Client: What is the target, and where does the binder sit?

Consultant: It is a PadR family transcriptional regulator from Lachnospiraceae, possibly just one domain. The site spans helices, strands and loops, with aromatic side chains and prolines bordered by charged residues.

Client: The target sequence is: MELKDKFRKGLMDMLVLKVLSRKDSYAYQIAQTLENVSQNAVTFAVPSMYPLLNRLQRQGFVSSYFLDDPKHRERVYYHIEPAGREQLDLLTEAYSKVKNGVEAILNYSISDMDE

The starting design, a 77-residue minibinder, is: DEEEEIAEIFEFLGRSLFKAKKRGDKKAVLKVLLLMLFLFILDMAENDDDDDDVEEEEIEEFLEFIVDELRNFFRNQ

Predicted structure:
Amino acid sequence: MELKDKFRKGLMDMLVLKVLSRKDSYAYQIAQTLENVSQNAVTFAVPSMYPLLNRLQRQGFVSSYFLDDPKHRERVYYHIEPAGREQLDLLTEAYSKVKNGVEAILNYSISDMDE
Amino acid sequence: DEEEEIAEIFEFLGRSLFKAKKRGDKKAVLKVLLLMLFLFILDMAENDDDDDDVEEEEIEEFLEFIVDELRNFFRNQ
Repeated sequence: MELKDKFRKGLMDMLVLKVLSRKDSYAYQIAQTLENVSQNAVTFAVPSMYPLLNRLQRQGFVSSYFLDDPKHRERVYYHIEPAGREQLDLLTEAYSKVKNGVEAILNYSISDMDE
Repeated sequence: DEEEEIAEIFEFLGRSLFKAKKRGDKKAVLKVLLLMLFLFILDMAENDDDDDDVEEEEIEEFLEFIVDELRNFFRNQ
């Protein structure tokens, strides 16, 4: 597996948990939110959302329920659990550290080191 | 469009899976999971712009999803 794919995969857990931290959502809704908020910079195929959500659910980070309100479309919704909120915080902090480190390297110059 | 139609099909299958599990219908659970796997593989074949290593990992993850659903449902029945 290429490095870019491993990096993207780790980010998707964080991003999906972030969407669910704002609002309980069904799989297609999560995918649409990712695309809309990121202006299509982040895309995720709906079929691939199911393995990801299943893994998050196995880990206790999310739960699922069926909404059978006559006024709503019948959908399986996902809800972030307290453990999932803790994981989101950990992932967000880890991402911030990596992002800052990458930016430092990309902006590094030899004169900065010699001073 | 085609991507939206695929998404709606998977949402329908997800609802069908949830309902089949709730009523204890073992044959329906197996059928829905096999349909989800089949459509996932077809969708992957139509979007052949990724390398084989990425495609193999996505298929493996989907198979793990199928196995987990079967294990959870049939062991807890």

How are its mutants judged?

Consultant: Every structure and outcome here comes from computation, with no measured affinities behind the verdicts. Each mutant is built on and compared with the reference, the best design so far.

Client: What does F62I do to the binder?

Consultant: It is predicted to weaken binding sharply. F62, in the binder's third helix, rests against target P51, whereas the mutant has no reliable modelled placement. Aromatic faces stack well on proline, so a shorter, branched isoleucine may cover it poorly.

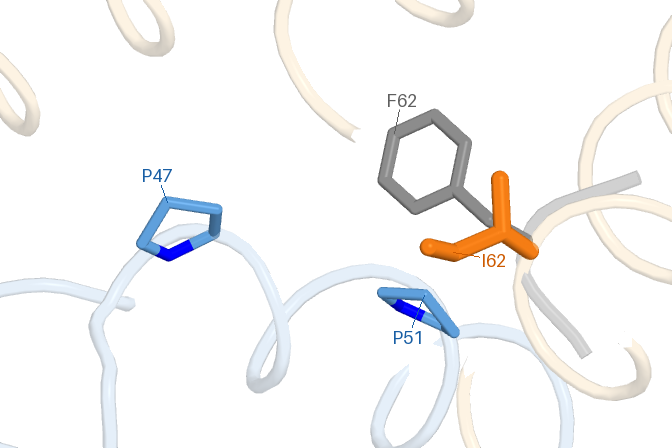
F62I is shown near target P47 and P51, with the old side chain gray, the new one orange and target residues blue. The close-ups each come from a single predicted structure, whose polar contacts are dashed; the discussion ignores those that don't recur across predictions.

Client: How about V54D/D68E?

Consultant: Predicted affinity falls. In the third helix, binder V54 has no lasting target contact, while D68 forms a salt bridge with target R58. Glutamate keeps that charge on a longer arm, but the mutant's position is uncertain and neither edit can be singled out.

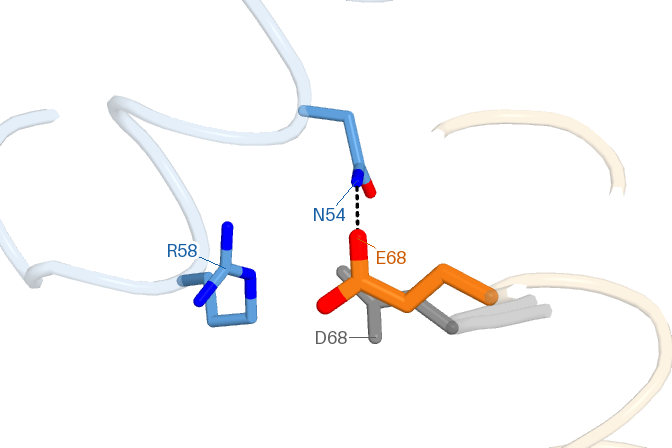
D68E is shown with target N54 and R58.

Client: And E8R/E61L?

Consultant: This is a poorer predicted binder, with no dependable pose. Binder E8, in the first helix, pairs with target R75, and E61, in the third, with target K9. Reversing one charge and removing the other plausibly suits these basic partners badly.

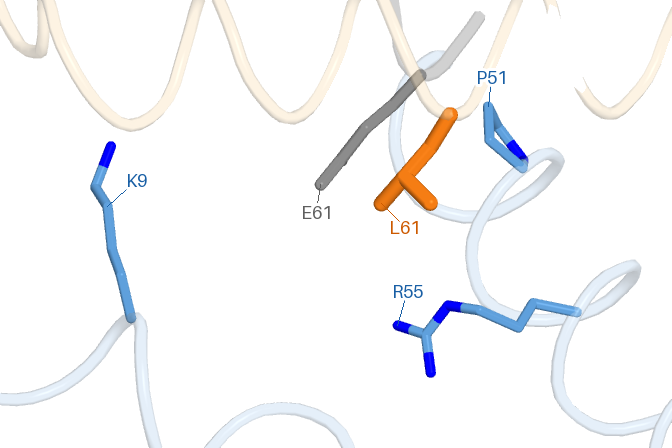
E61L appears beside target K9, P51 and R55.

Client: What happens with R15E/F40V?

Consultant: Predicted binding is greatly reduced. Binder R15, in the first helix, lies against target F66, E74 and R75 and hydrogen-bonds to the E74 backbone. F40, in the second helix, covers target P47. Glutamate cannot donate that bond and valine offers less surface, so either could matter, but the mutant's pose is unresolved.

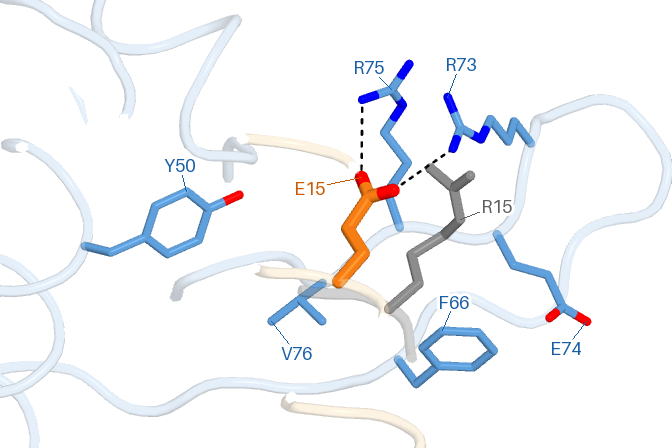
R15E is drawn with target F66, E74 and R75 among its neighbours.

Client: What about E4S?

Consultant: Predicted binding is essentially unchanged. Binder E4, early in the first helix, only grazes target Y28, and serine makes no lasting contact. The salt bridge from binder E8 to target R75 also disappears, suggesting it is dispensable here. The reference stays.

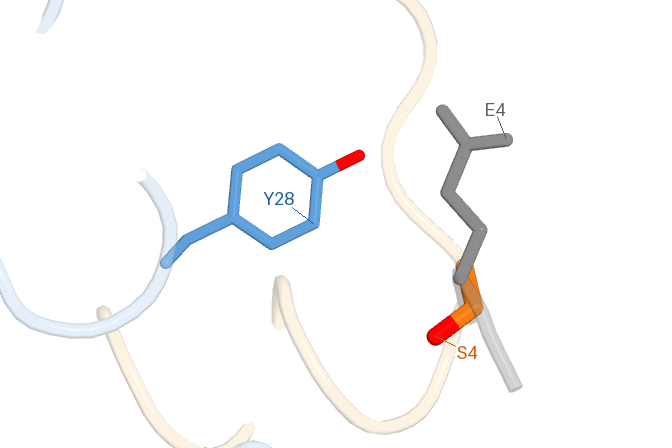
E4S is shown near target Y28.

Client: How does F62W/D68S fare?

Consultant: It ranks about level with the reference and is not kept. Binder W62 extends the contact with target P51 to P47 and Y50. S68 replaces the salt bridge to target R58 with a hydrogen bond, and the binder's E11 backbone gains a hydrogen bond to target Y50. Gains and losses may cancel, or both edits may be neutral.

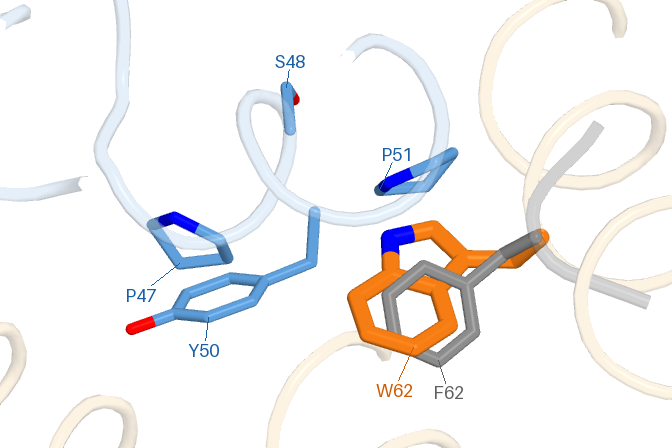
F62W appears with target P47, S48, Y50 and P51.

Client: And E11V/E58H?

Consultant: The pair is predicted to weaken binding and leaves the binder's placement unclear. In the first helix, binder E11 nestles against target Y26 and Y28, hydrogen-bonds to the A27 and Y28 backbone, and pairs with R75. Valine can make none of those polar links. Binder E58, in the third helix, merely brushes target S48, so E11V is the likelier cause, though it is not isolated.

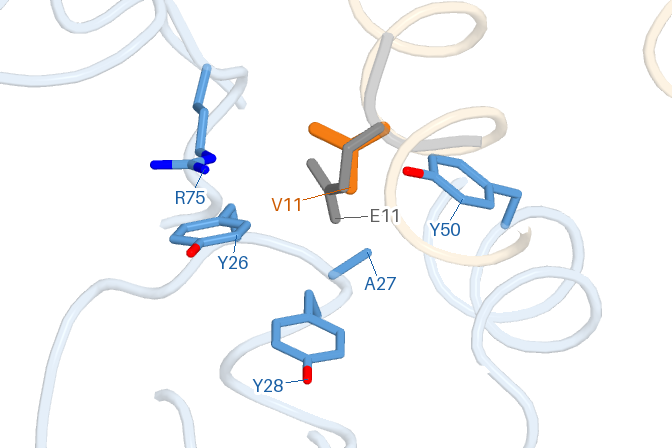
E11V is drawn with target Y26, A27, Y28, Y50 and R75.

Client: What comes of A7G/F10V/R15Q?

Consultant: The mutant ranks lower, without a trustworthy pose. All these edits fall in the binder's first helix, where A7 touches target Y28 and V46, F10 meets P47 and Y50, and R15 reaches the E74 loop. Each side chain shrinks, and glycine tends to loosen helices, so several causes are possible.

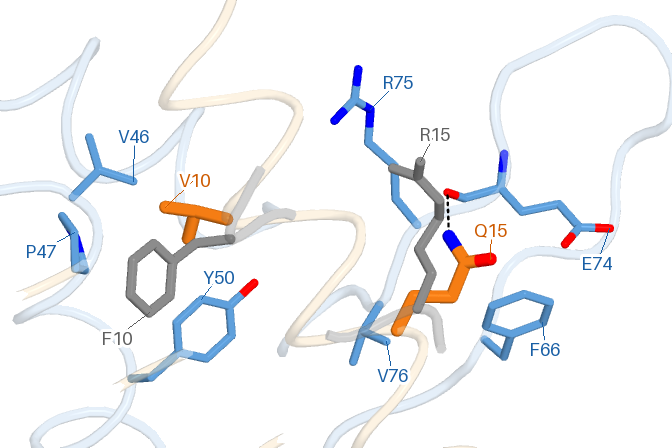
R15Q and F10V are shown with target P47, Y50, F66 and E74.

Client: How about E4V/E11N?

Consultant: Predicted affinity drops, and the model cannot place the binder firmly. Binder E4 hardly meets target Y28 and tolerates serine, so suspicion leans toward E11N. Asparagine is polar but short and neutral, perhaps unable to link the target's backbone and R75 as glutamate does.

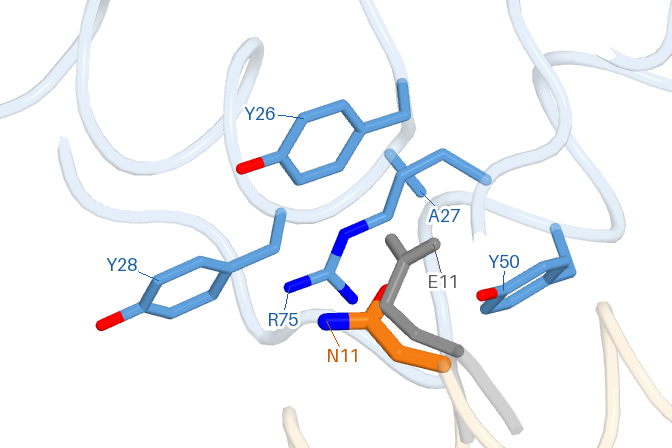
E11N appears beside target Y26, A27, Y28, Y50 and R75.

Client: What does R15K/F65Q/E69L do?

Consultant: It makes a much poorer predicted binder, with no settled pose. In the binder's third helix, F65 lies across target Y50, P51 and N54, while E69 skims N54. Glutamine removes that aromatic cover, and lysine lacks the broad hydrogen-bonding head that R15 brings to the target's E74 loop. Their shares cannot be separated.

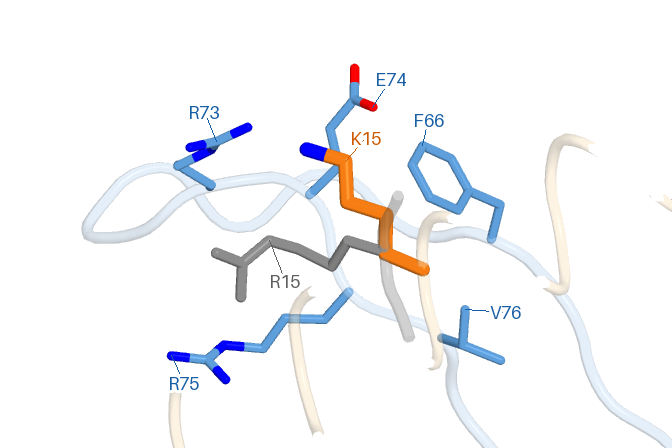
R15K is drawn with target F66, R73, E74, R75 and V76.

Client: And G14A/F65Y?

Consultant: Predicted binding is improved, and this becomes the reference. Binder G14, in the first helix, scarcely reaches target V76, whereas alanine contacts Y50. The binder's Y65 keeps the contacts with target Y50, P51 and N54, and its E11 backbone gains a hydrogen bond to Y50. Alanine may fill a gap and steady the helix while tyrosine preserves the aromatic face, but the credit belongs to the pair.

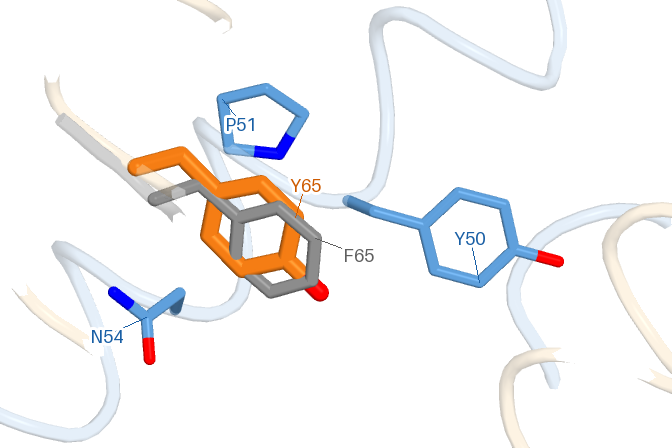
F65Y is shown with target Y50, P51 and N54.

Client: What happens with E4F/E57L?

Consultant: This mutant ranks lower. In the current reference, binder E4 touches target Y28, as F4 does too. Binder E57, in the third helix, contacts target M1 and pairs with K9, while leucine meets D5 instead. Binder E11 also loses its contact with Y28 and its backbone bond to Y50. The lost polar links may outweigh any added hydrophobic surface.

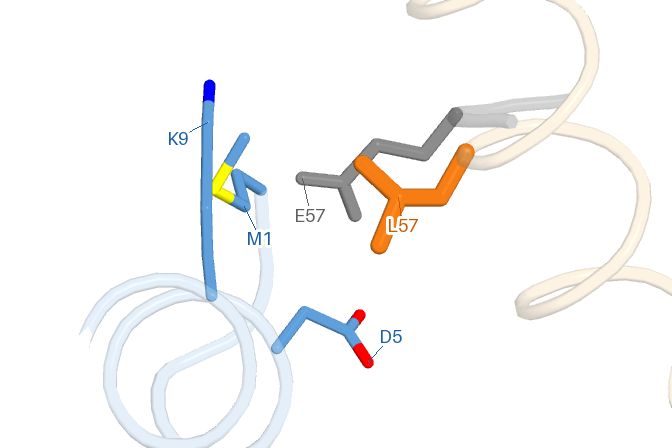
E57L appears with target M1, D5 and K9.

Client: What about K19R?

Consultant: Predicted affinity falls. At this first-helix position, both lysine and arginine lean on target F66 and form a salt bridge with E74, so the local contacts do not explain it. The binder's E11 backbone does lose its bond to target Y50, possibly reflecting a small shift.

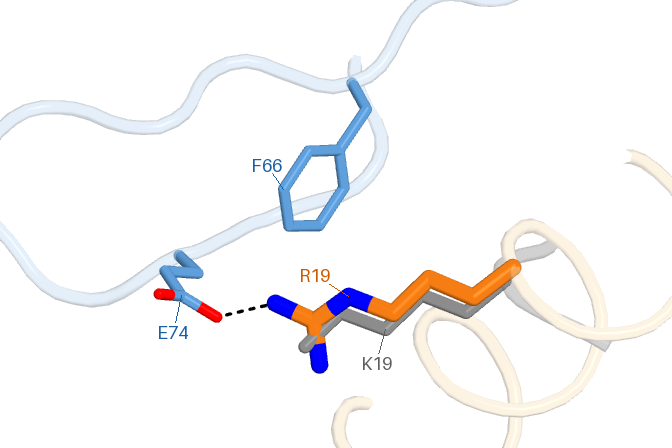
K19R is drawn beside target F66 and E74.

Client: How does F10L fare?

Consultant: It is predicted to weaken binding greatly. Leucine still touches target P47 and Y50, but the neighbouring binder E11 loses its backbone bond to Y50. Hydrophobicity alone seems insufficient: a flat ring probably fits this surface better, consistent with the earlier mutant containing F10V.

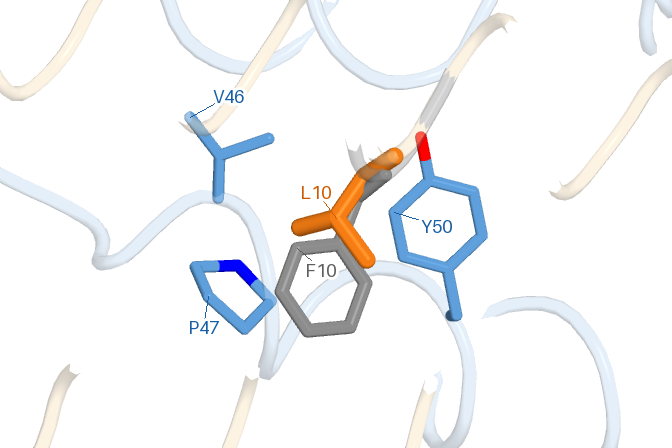
F10L is shown with target V46, P47 and Y50.

Client: And F40S/D51F?

Consultant: It ranks far lower. Serine retains only a glancing contact with target P47, which binder F40 covers. In a binder loop, D51F removes a close approach of like charges with target E2 but adds no lasting contact. Binder E57 also loses its salt bridge to target K9. Uncovering P47 is a plausible cause, although F40 never changes alone.

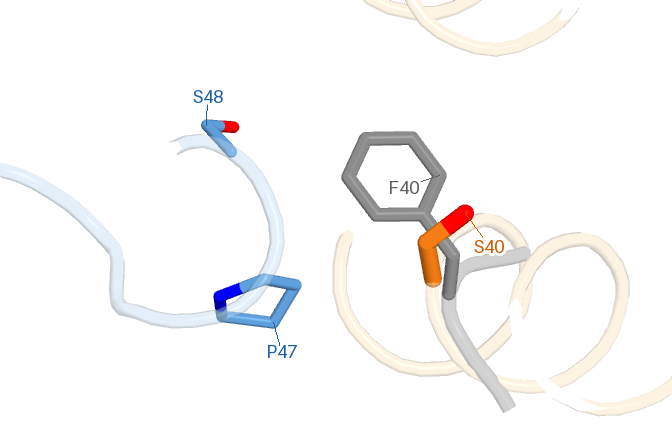
F40S appears near target P47 and S48.

Client: What does F18W do?

Consultant: It gives a better predicted binder and becomes the reference. From the first helix, binder F18 lies on the target's strand residues Y65, F66 and V76. Tryptophan keeps these and reaches S64, while binder R15 stops resting against target R75. The larger ring probably covers the strand surface more fully.

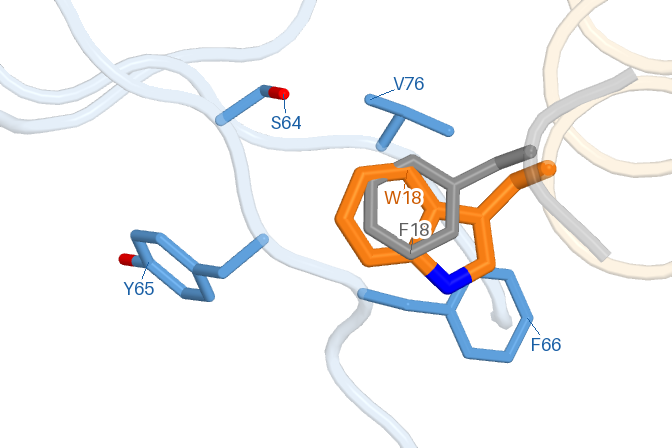
F18W is drawn with target S64, Y65, F66 and V76.

Client: How about E3K/L34F/D68S?

Consultant: Predicted affinity rises, and the mutant is carried forward. Binder E3, in the first helix, has no lasting contact, but lysine forms a salt bridge with target E35. Binder position 34, in the second helix, makes no steady target contact before or after. S68 gives up target R58 for a hydrogen bond to N54, and binder E4 loses contact with target Y28. The new charge pair may help, but no edit is isolated.

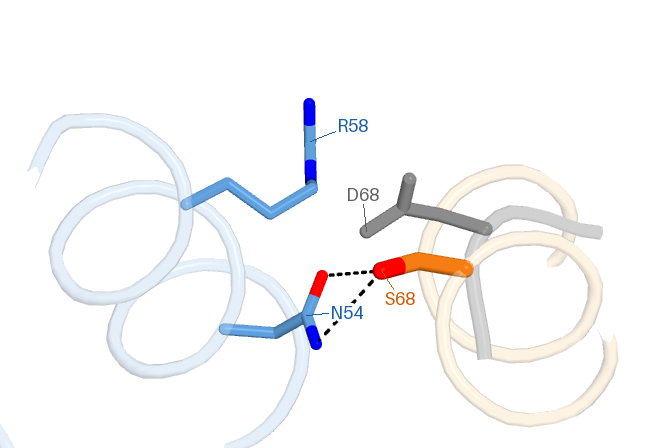
D68S is shown with target N54 and R58.

Client: Which design is best overall?

Consultant: That last mutant, carrying E3K/G14A/F18W/L34F/F65Y/D68S relative to the start. It is a far better predicted binder, with a confidently modelled interface.

Its sequence is: DEKEEIAEIFEFLARSLWKAKKRGDKKAVLKVLFLMLFLFILDMAENDDDDDDVEEEEIEEFLEYIVSELRNFFRNQ

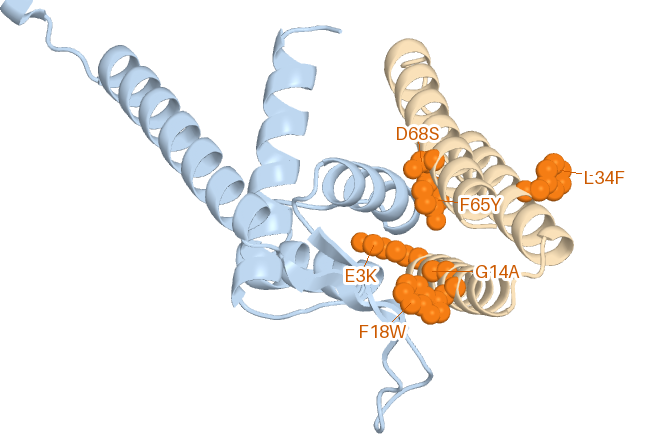
The whole final complex shows the target in pale blue, the binder in pale orange and side chains differing from the start as orange spheres.

Client: So what does this target want from a binder?

Consultant: The predictions favor aromatic cover around target P47, Y50 and P51, from binder F10, F40, F62 and Y65, and tryptophan at binder 18 over the target's strands. Single edits give the clearest evidence, at positions 10, 18 and 62. Small alanines at binder 7 and 14 fit alongside.

Around this core, they favor binder E11 against the target's Y28 backbone and R75, with R15 and K19 by target E74. Binder K3 facing target E35, and S68 facing N54, suit the best design, though their evidence, like that for E11 and R15, comes from combined edits.

They disfavor replacing the core rings with aliphatic or small polar side chains, stripping acids that face the target's basic residues wholesale, and assuming that a conservative edit such as K19R is harmless.